Nanobody design against a bacterial Tim44/TimA family putative adaptor protein

Target, the Tim44/TimA family protein: TFEPEKFLDGSKMAYEMIVMSFADGDRKTLKSLLSREVFDGFVSAIADRESRGEKVQSSFVGINKAEIIGAEMKGNESHVTVRIISELISATLDKDDAVIDGDKEAVVEVKDVWTFARDTKSRDPNWKLVATEAED

Starting nanobody, numbered sequentially rather than by an antibody scheme: QVQLQESGGGLVQAGGSLRLSCVASGRNFSKDTMVWFRQAPGKERKFVAAIKRGRTDYAESVKGRFTISRDNAKNTVHLQMNSLKPEDTAVYYCHSFNERTLAIYWGKGTQVTVSS

Modelled complex:
């Protein structure tokens, strides 16, 4: 049975883990949390960053709001969409440690609309992130 | 609505050329990494080329034959494919990635078939 409050708690933990794992280039953690299509996109971005000698410095400040904004069945999969408003500090550095994107100190608000999915016929209780969209 | 729409695919003989286009709408993609992936029947989706801040990167199998470019004013990315080989046969997907928001968008793909 679906428990919305437990789902939201898990989604907040997953959100932080995914954001920080992307910044760290932690492909192993990302593979366990992401669908294949999302994983391919994240890994492509990480590989590009590494090929240029670039680094991401990120600090997770917190989540201001997380709310379920939709749910649907697609075949045997349950899809739950959450709106997440977070605060992050994030900067991209080039090989010489110069900031080329973002800011090392500025807190920015990030508005995301993420969809998690779970196979309802599977014994695996874990949800995977299947879509990442932004609200700007 | 955010959308990526590919075009320019088709059937071409080996040695020929095709130019793929990806028109993006619904947001400003100028800060995104734009990527072409391809997927041959029964195979995993594979990286082809990327463009970010004017810098380009290519898979080894296409270096020297394919060129990625973007026109930010038209919110469009192109893939010029020259000296095509049968192993280039695949569905080609346009993909965008924003490193700040982690937003990902995929097009529906365009078929490229290279006959020998």

Every structure and outcome described here was predicted by a model, and none was measured in an experiment.

The mutant bearing F97Y was predicted to engage the target far less tightly than its parent, the starting nanobody. Phe97, in CDR3, had packed against target Phe22, Gly41, Phe42 and Ala45. The mutant could not be placed reliably, but the likely problem was burying a hydroxyl in this snug, nonpolar patch.

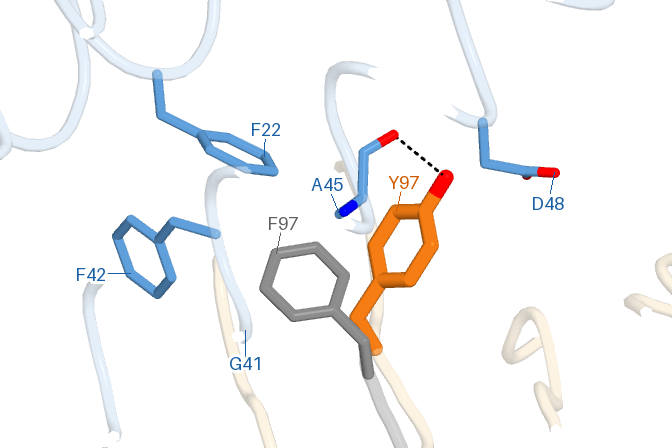
F97Y, with the old side chain in gray, the new one in orange, and target Phe22, Gly41, Phe42, Ala45 and Asp48 in blue. The close-ups each come from a single predicted structure, whose polar contacts are dashed; the text follows the consensus of the predictions, so the two can differ.

For Y105W, the predicted affinity was lower than the parent's. Either ring at this CDR3 position rested on target Glu133, but in the mutant, binder Phe97 and Ile104 lost contact with target Gly41. The larger indole may have nudged the loop out of position.

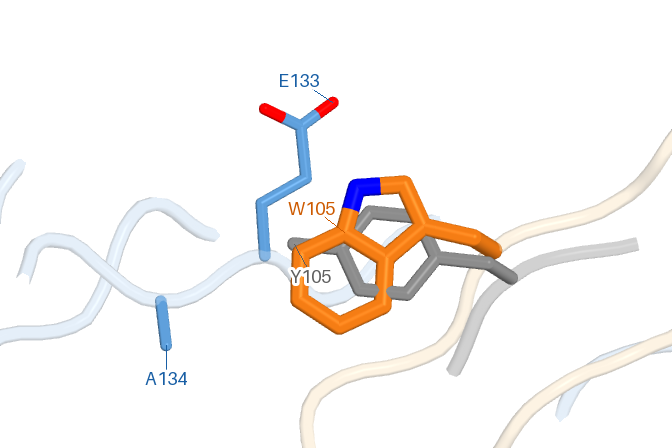
Y105W beside target Glu133 and Ala134.

Following R27N+K52E+F97L, modelled binding was greatly reduced, and no dependable complex emerged. In the parent, CDR1 Arg27 had formed a salt bridge with target Asp136, CDR2 Lys52 had grazed target Asp48, Arg52 and Glu54, and Phe97 had covered the nonpolar patch. Losing the bridge, adding an acid near acidic residues or removing the ring could each have contributed.

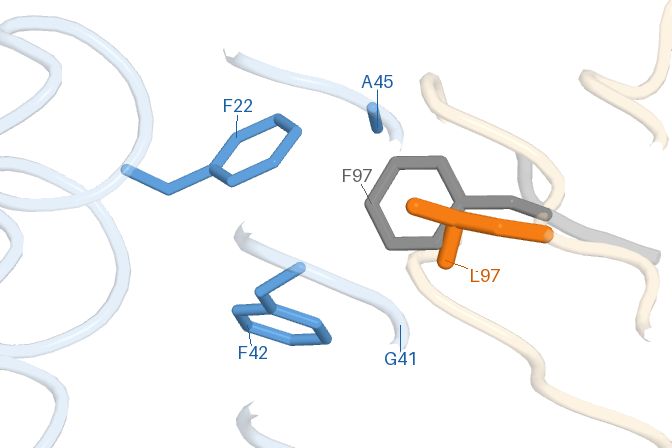
F97L against target Phe22, Gly41, Phe42 and Ala45.

The binder carrying L102Q was expected to hold the target far less tightly than the parent. Leu102, in CDR3, had occupied a pocket lined by target Val19, Phe22, Phe42 and Trp114, while its backbone hydrogen-bonded to target Thr132. The mutant's position was uncertain, but an amide would probably give up water in that pocket with little in return.

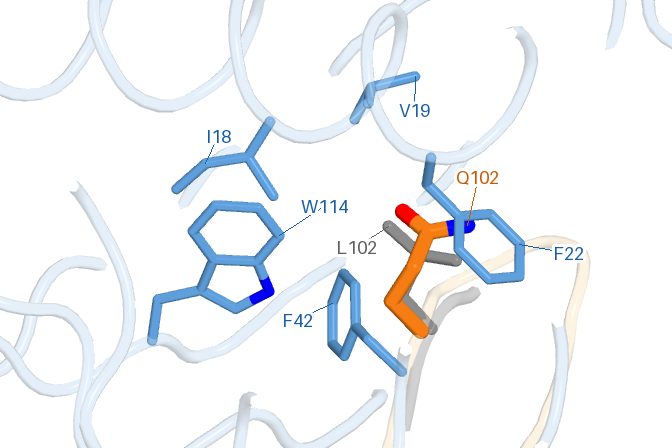
L102Q among target Ile18, Val19, Phe22, Phe42 and Trp114.

With R53P+F97P+L102F, the computed affinity fell far below the parent's, and the binding mode was unresolved. CDR2 Arg53 had formed a salt bridge with target Asp101, and binder Phe97 and Leu102 had shared target Phe22 and Phe42. Proline could supply neither the charge nor the aromatic surface and may have bent the loops, although the individual effects could not be separated.

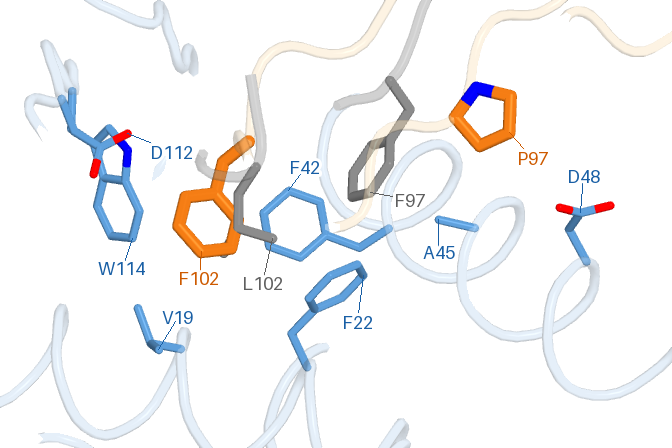
L102F and F97P with target Val19, Phe22, Phe42, Ala45 and Trp114.

After D57N, predicted binding was greatly enhanced. Asp57, in CDR2, had held a negative charge close to target Asp48, whereas Asn57 hydrogen-bonded to that residue. Asparagine is about the same size but is neutral and can donate a hydrogen bond, so it plausibly turned a repulsion into an attraction. This mutant became the parent.

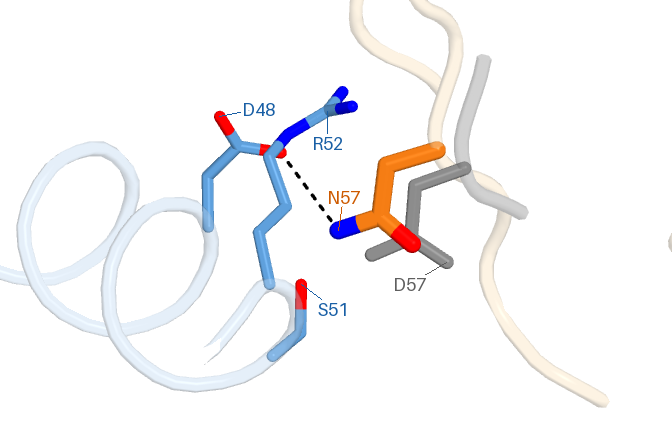
D57N near target Asp48, Ser51 and Arg52.

The R100Y+T101Y+A103N mutant was predicted to engage the target far more weakly than the parent. Along this stretch of CDR3, Arg100 had brushed target Glu109 and Val110, Thr101 had lain against target Ala134, and Ala103 against target Glu133. Larger side chains on either side of binder Leu102 may have crowded the target's strands, but there was no trustworthy structure to confirm it.

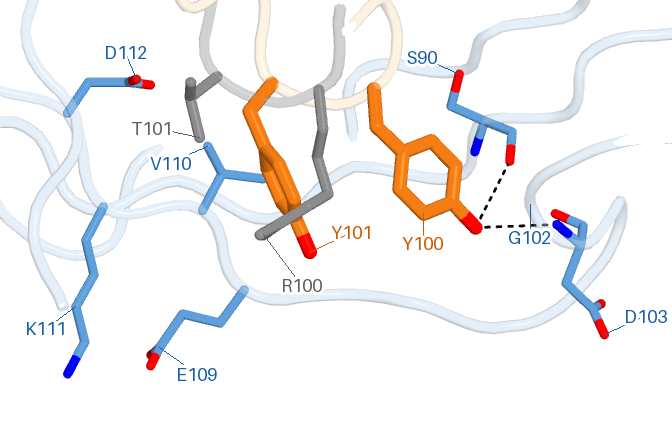
R100Y and T101Y with target Ser90, Glu109, Val110, Lys111 and Asp112.

For K52L+N57R+R100L, the computed affinity was raised relative to the parent. Where Asn57 had offered a hydrogen bond, Arg57 formed a salt bridge with target Asp48, packed along target Ala47 and Asp48, and hydrogen-bonded to the backbone of target Ser44. Leu100 settled onto target Val108 and Val110, a nonpolar surface that arginine had hardly used. Leu52 only skimmed target Arg52, and the lysine it replaced had made no lasting contact in this parent. Binder Glu99 and Thr101 also picked up packing on target Phe22 and Val110, respectively. The contacts pointed to Arg57 and Leu100, though neither mutation was tested alone. All three mutations were carried forward.

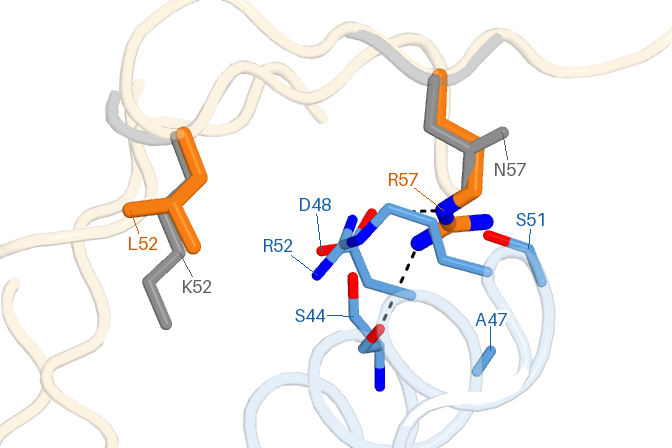
N57R and K52L with target Ser44, Ala47, Asp48, Ser51 and Arg52.

Following F97Y+L100D+L102G, predicted binding dropped sharply, with no convincing placement on the target. F97Y had already been costly alone. In addition, Asp100 put a charge where leucine had covered target Val108 and Val110, and Gly102 had no side chain for the pocket, so all three mutations plausibly undermined hydrophobic packing.

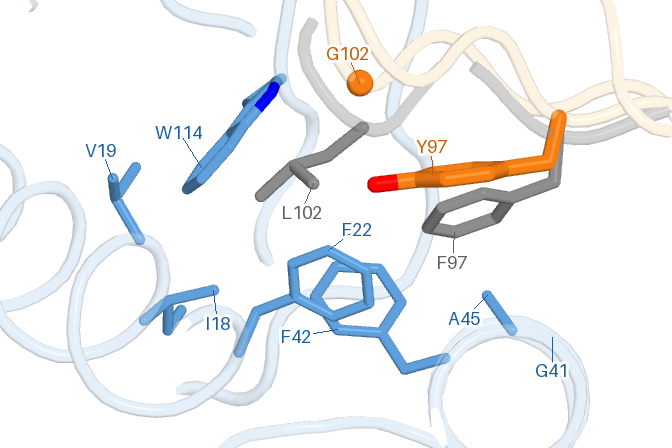
F97Y and L102G, laid onto the parent's pose, with target Val19, Phe22, Phe42, Ala45 and Trp114.

The binder bearing I104Q was predicted to engage the target more tightly than the parent. Ile104, in CDR3, had packed against target Val38, Gly41 and Phe42. Gln104 traded that packing for a hydrogen bond to the backbone of target Val38 and kept its main-chain bonding to target Thr132. Elsewhere, binder Arg27, Ala103 and Trp106 gained packing on target Asp136, Ala134 and Glu37, respectively. The amide probably suited this site because a polar partner was within reach. This mutant became the parent.

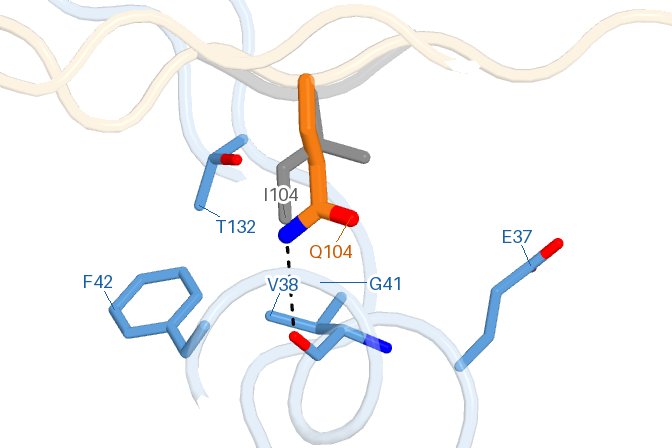
I104Q with target Glu37, Val38, Gly41, Phe42 and Thr132.

With R57K+L102K+Y105L, the modelled affinity was much lower than the parent's. Lys57 touched target Asp48 and Ser51 without arginine's salt bridge or hydrogen bond. Lys102 stayed against target Phe22 and Phe42 but lost Val19 and Trp114. Leu105 gave up tyrosine's packing on target Glu133 and its hydrogen bond to the backbone of target Ala134, and binder Arg27 parted from target Asp136. A charge in the hydrophobic pocket was one likely cost among several.

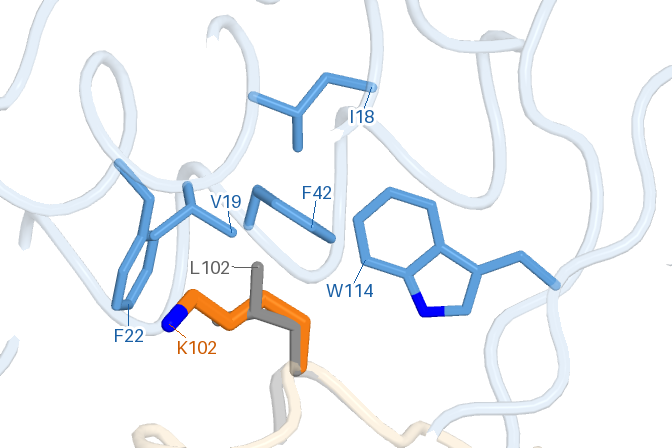
L102K among target Ile18, Val19, Phe22, Phe42 and Trp114.

After H95N, computed binding was essentially unaltered, and the parent was kept. His95, at the base of CDR3, had only grazed target Gly41, and Asn95 made no persistent contact, suggesting a marginal position. New contacts of binder Phe37 with target Asp40, and of binder Arg57 with target Ser44, brought no evident benefit.

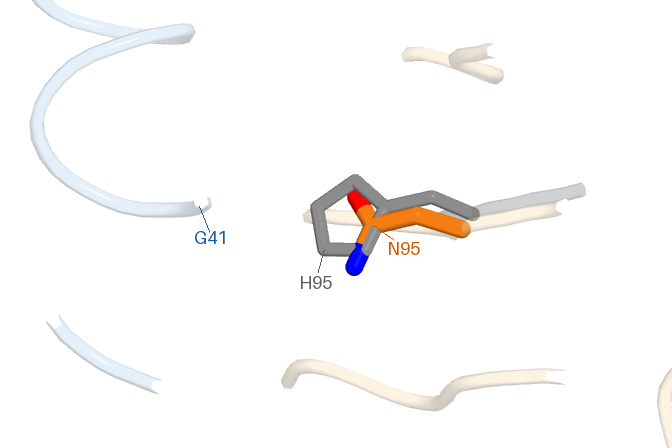
H95N near target Gly41.

The mutant carrying R55S+E99L+L100R was expected to bind less tightly than the parent. CDR2 Arg55 had formed a salt bridge with target Glu54 and packed against target Arg52 despite their like charges, whereas Ser55 scarcely reached the latter. Leu99 kept glutamate's contact with target Phe22 and removed a negative charge near target Asp48. Arg100 lost leucine's packing on target Val108 and Val110, and binder Leu102 lost contact with target Trp114. The losses seemingly outweighed any electrostatic relief, even though binder Arg53 took over the bridge to target Glu54.

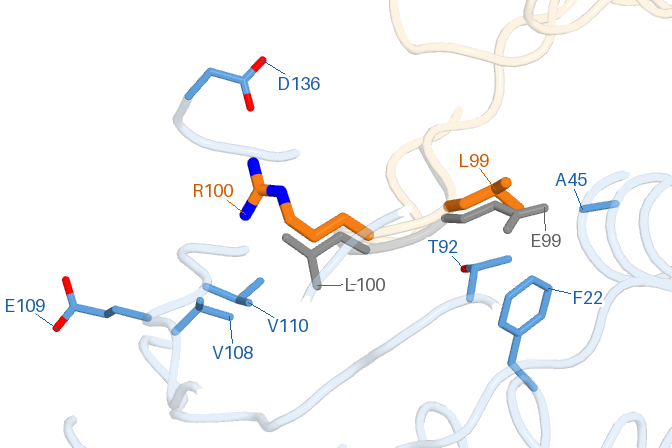
E99L and L100R with target Phe22, Ala45, Thr92, Val108, Glu109 and Val110.

For R53G+R57N+E99L, the predicted affinity was lowered relative to the parent. Gly53 gave up only a faint contact with target Asp101. Asn57 hydrogen-bonded to target Asp48 and Ser51 but lacked arginine's salt bridge and packing, a plausible source of the decline. Leu99 again lay on target Phe22, and binder Leu102 again lost target Trp114, so E99L may also have played a part.

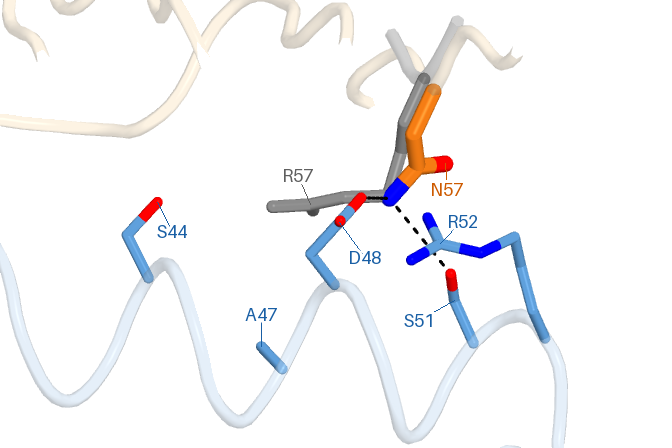
R57N with target Ser44, Ala47, Asp48, Ser51 and Arg52.

Following R53L, modelled binding was about the same, and the parent stayed. Although Arg53 had bridged to target Asp101 in the starting design, it made only glancing contact in this parent. Leu53 found no stable partner, so apparently little was lost or gained.

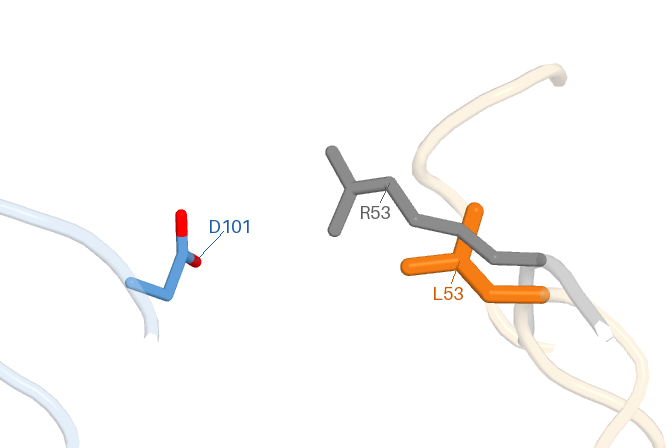
R53L near target Asp101.

The binder bearing Q104L was predicted to engage the target about as tightly as the parent, and was not adopted. Leu104 exchanged the hydrogen bond to the backbone of target Val38 for packing on target Val38 and Phe42, with main-chain bonding to target Thr132 intact. Binder Arg27 and Trp106 lost their packing on target Asp136 and Glu37. Polarity was evidently not required here, and the contacts did not explain why leucine matched glutamine when isoleucine had not.

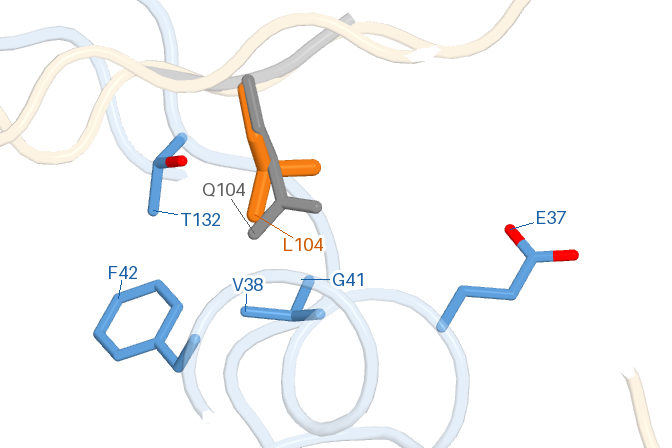
Q104L with target Glu37, Val38, Gly41, Phe42 and Thr132.

With N28H+T56Y+A103Q, the computed affinity was far below the parent's. In CDR1, His28 lost asparagine's slight contact with target Asp136, while CDR2 position 56 had no regular partner before or after. Ala103 had fitted against target Glu133 and Ala134. Gln103 kept the latter contact and hydrogen-bonded to target Asp112 and the backbone of target Lys111. Among other shifts, binder Arg27 lost its salt bridge and packing with target Asp136, and binder Arg57 came off target Ala47. The longer side chain at 103 may have displaced the binder despite its new bonds, but it was not tested alone.

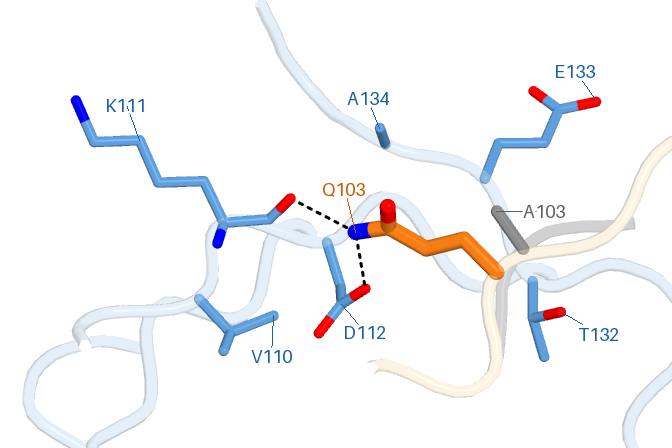
A103Q with target Lys111, Asp112, Thr132, Glu133 and Ala134.

After L102F alone, predicted binding was reduced. Phe102 retained leucine's contacts with target Val19, Phe22, Phe42 and Trp114 and added packing on target Thr132. However, binder Arg27 lost its packing on target Asp136, as did framework Phe37 on target Ser44. The pocket seemed to admit the ring at some cost to the fit elsewhere.

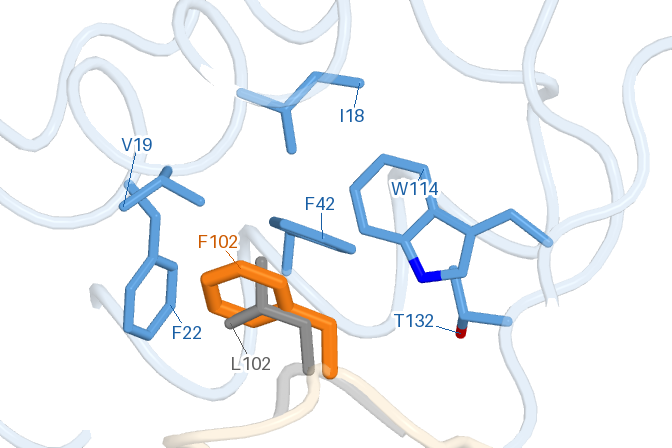
L102F among target Val19, Phe22, Phe42, Trp114 and Thr132.

The best design overall carried K52L+D57R+R100L+I104Q and was predicted to bind far more tightly than the starting nanobody, with a confidently modelled interface.

Final sequence: QVQLQESGGGLVQAGGSLRLSCVASGRNFSKDTMVWFRQAPGKERKFVAAILRGRTRYAESVKGRFTISRDNAKNTVHLQMNSLKPEDTAVYYCHSFNELTLAQYWGKGTQVTVSS

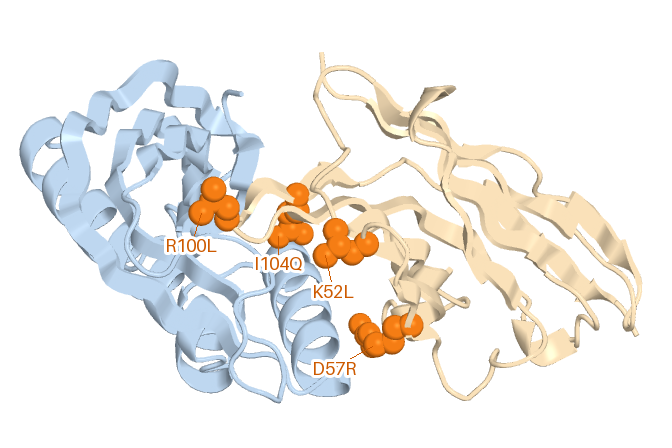
The final complex, with the target in pale blue, the binder in pale orange and the side chains changed by K52L+D57R+R100L+I104Q as orange spheres.

The predictions favored a binder anchored by CDR3 on the hydrophobic surface around target Phe22 and Phe42, with phenylalanine at binder position 97 and leucine at 102. Glutamine or leucine suited position 104, whose backbone paired with target Thr132, and tyrosine was preferred to tryptophan at 105. Mutants with several changes suggested a nonpolar side chain at 100, against target Val108 and Val110, and small ones at 101 and 103. In CDR2, position 57 called for a partner for target Asp48: asparagine was far better than aspartate, and the best design used arginine. Around the rim, binder Arg27, Glu44, Arg45 and Arg55 formed salt bridges with target Asp136, Arg36, Glu37 and Glu54, respectively, while binder positions 53 and 95 each tolerated the one substitution tried alone. The predictions most clearly disfavored an acid at binder position 57, a hydroxyl on the ring at 97, and a polar or bulkier side chain at 102.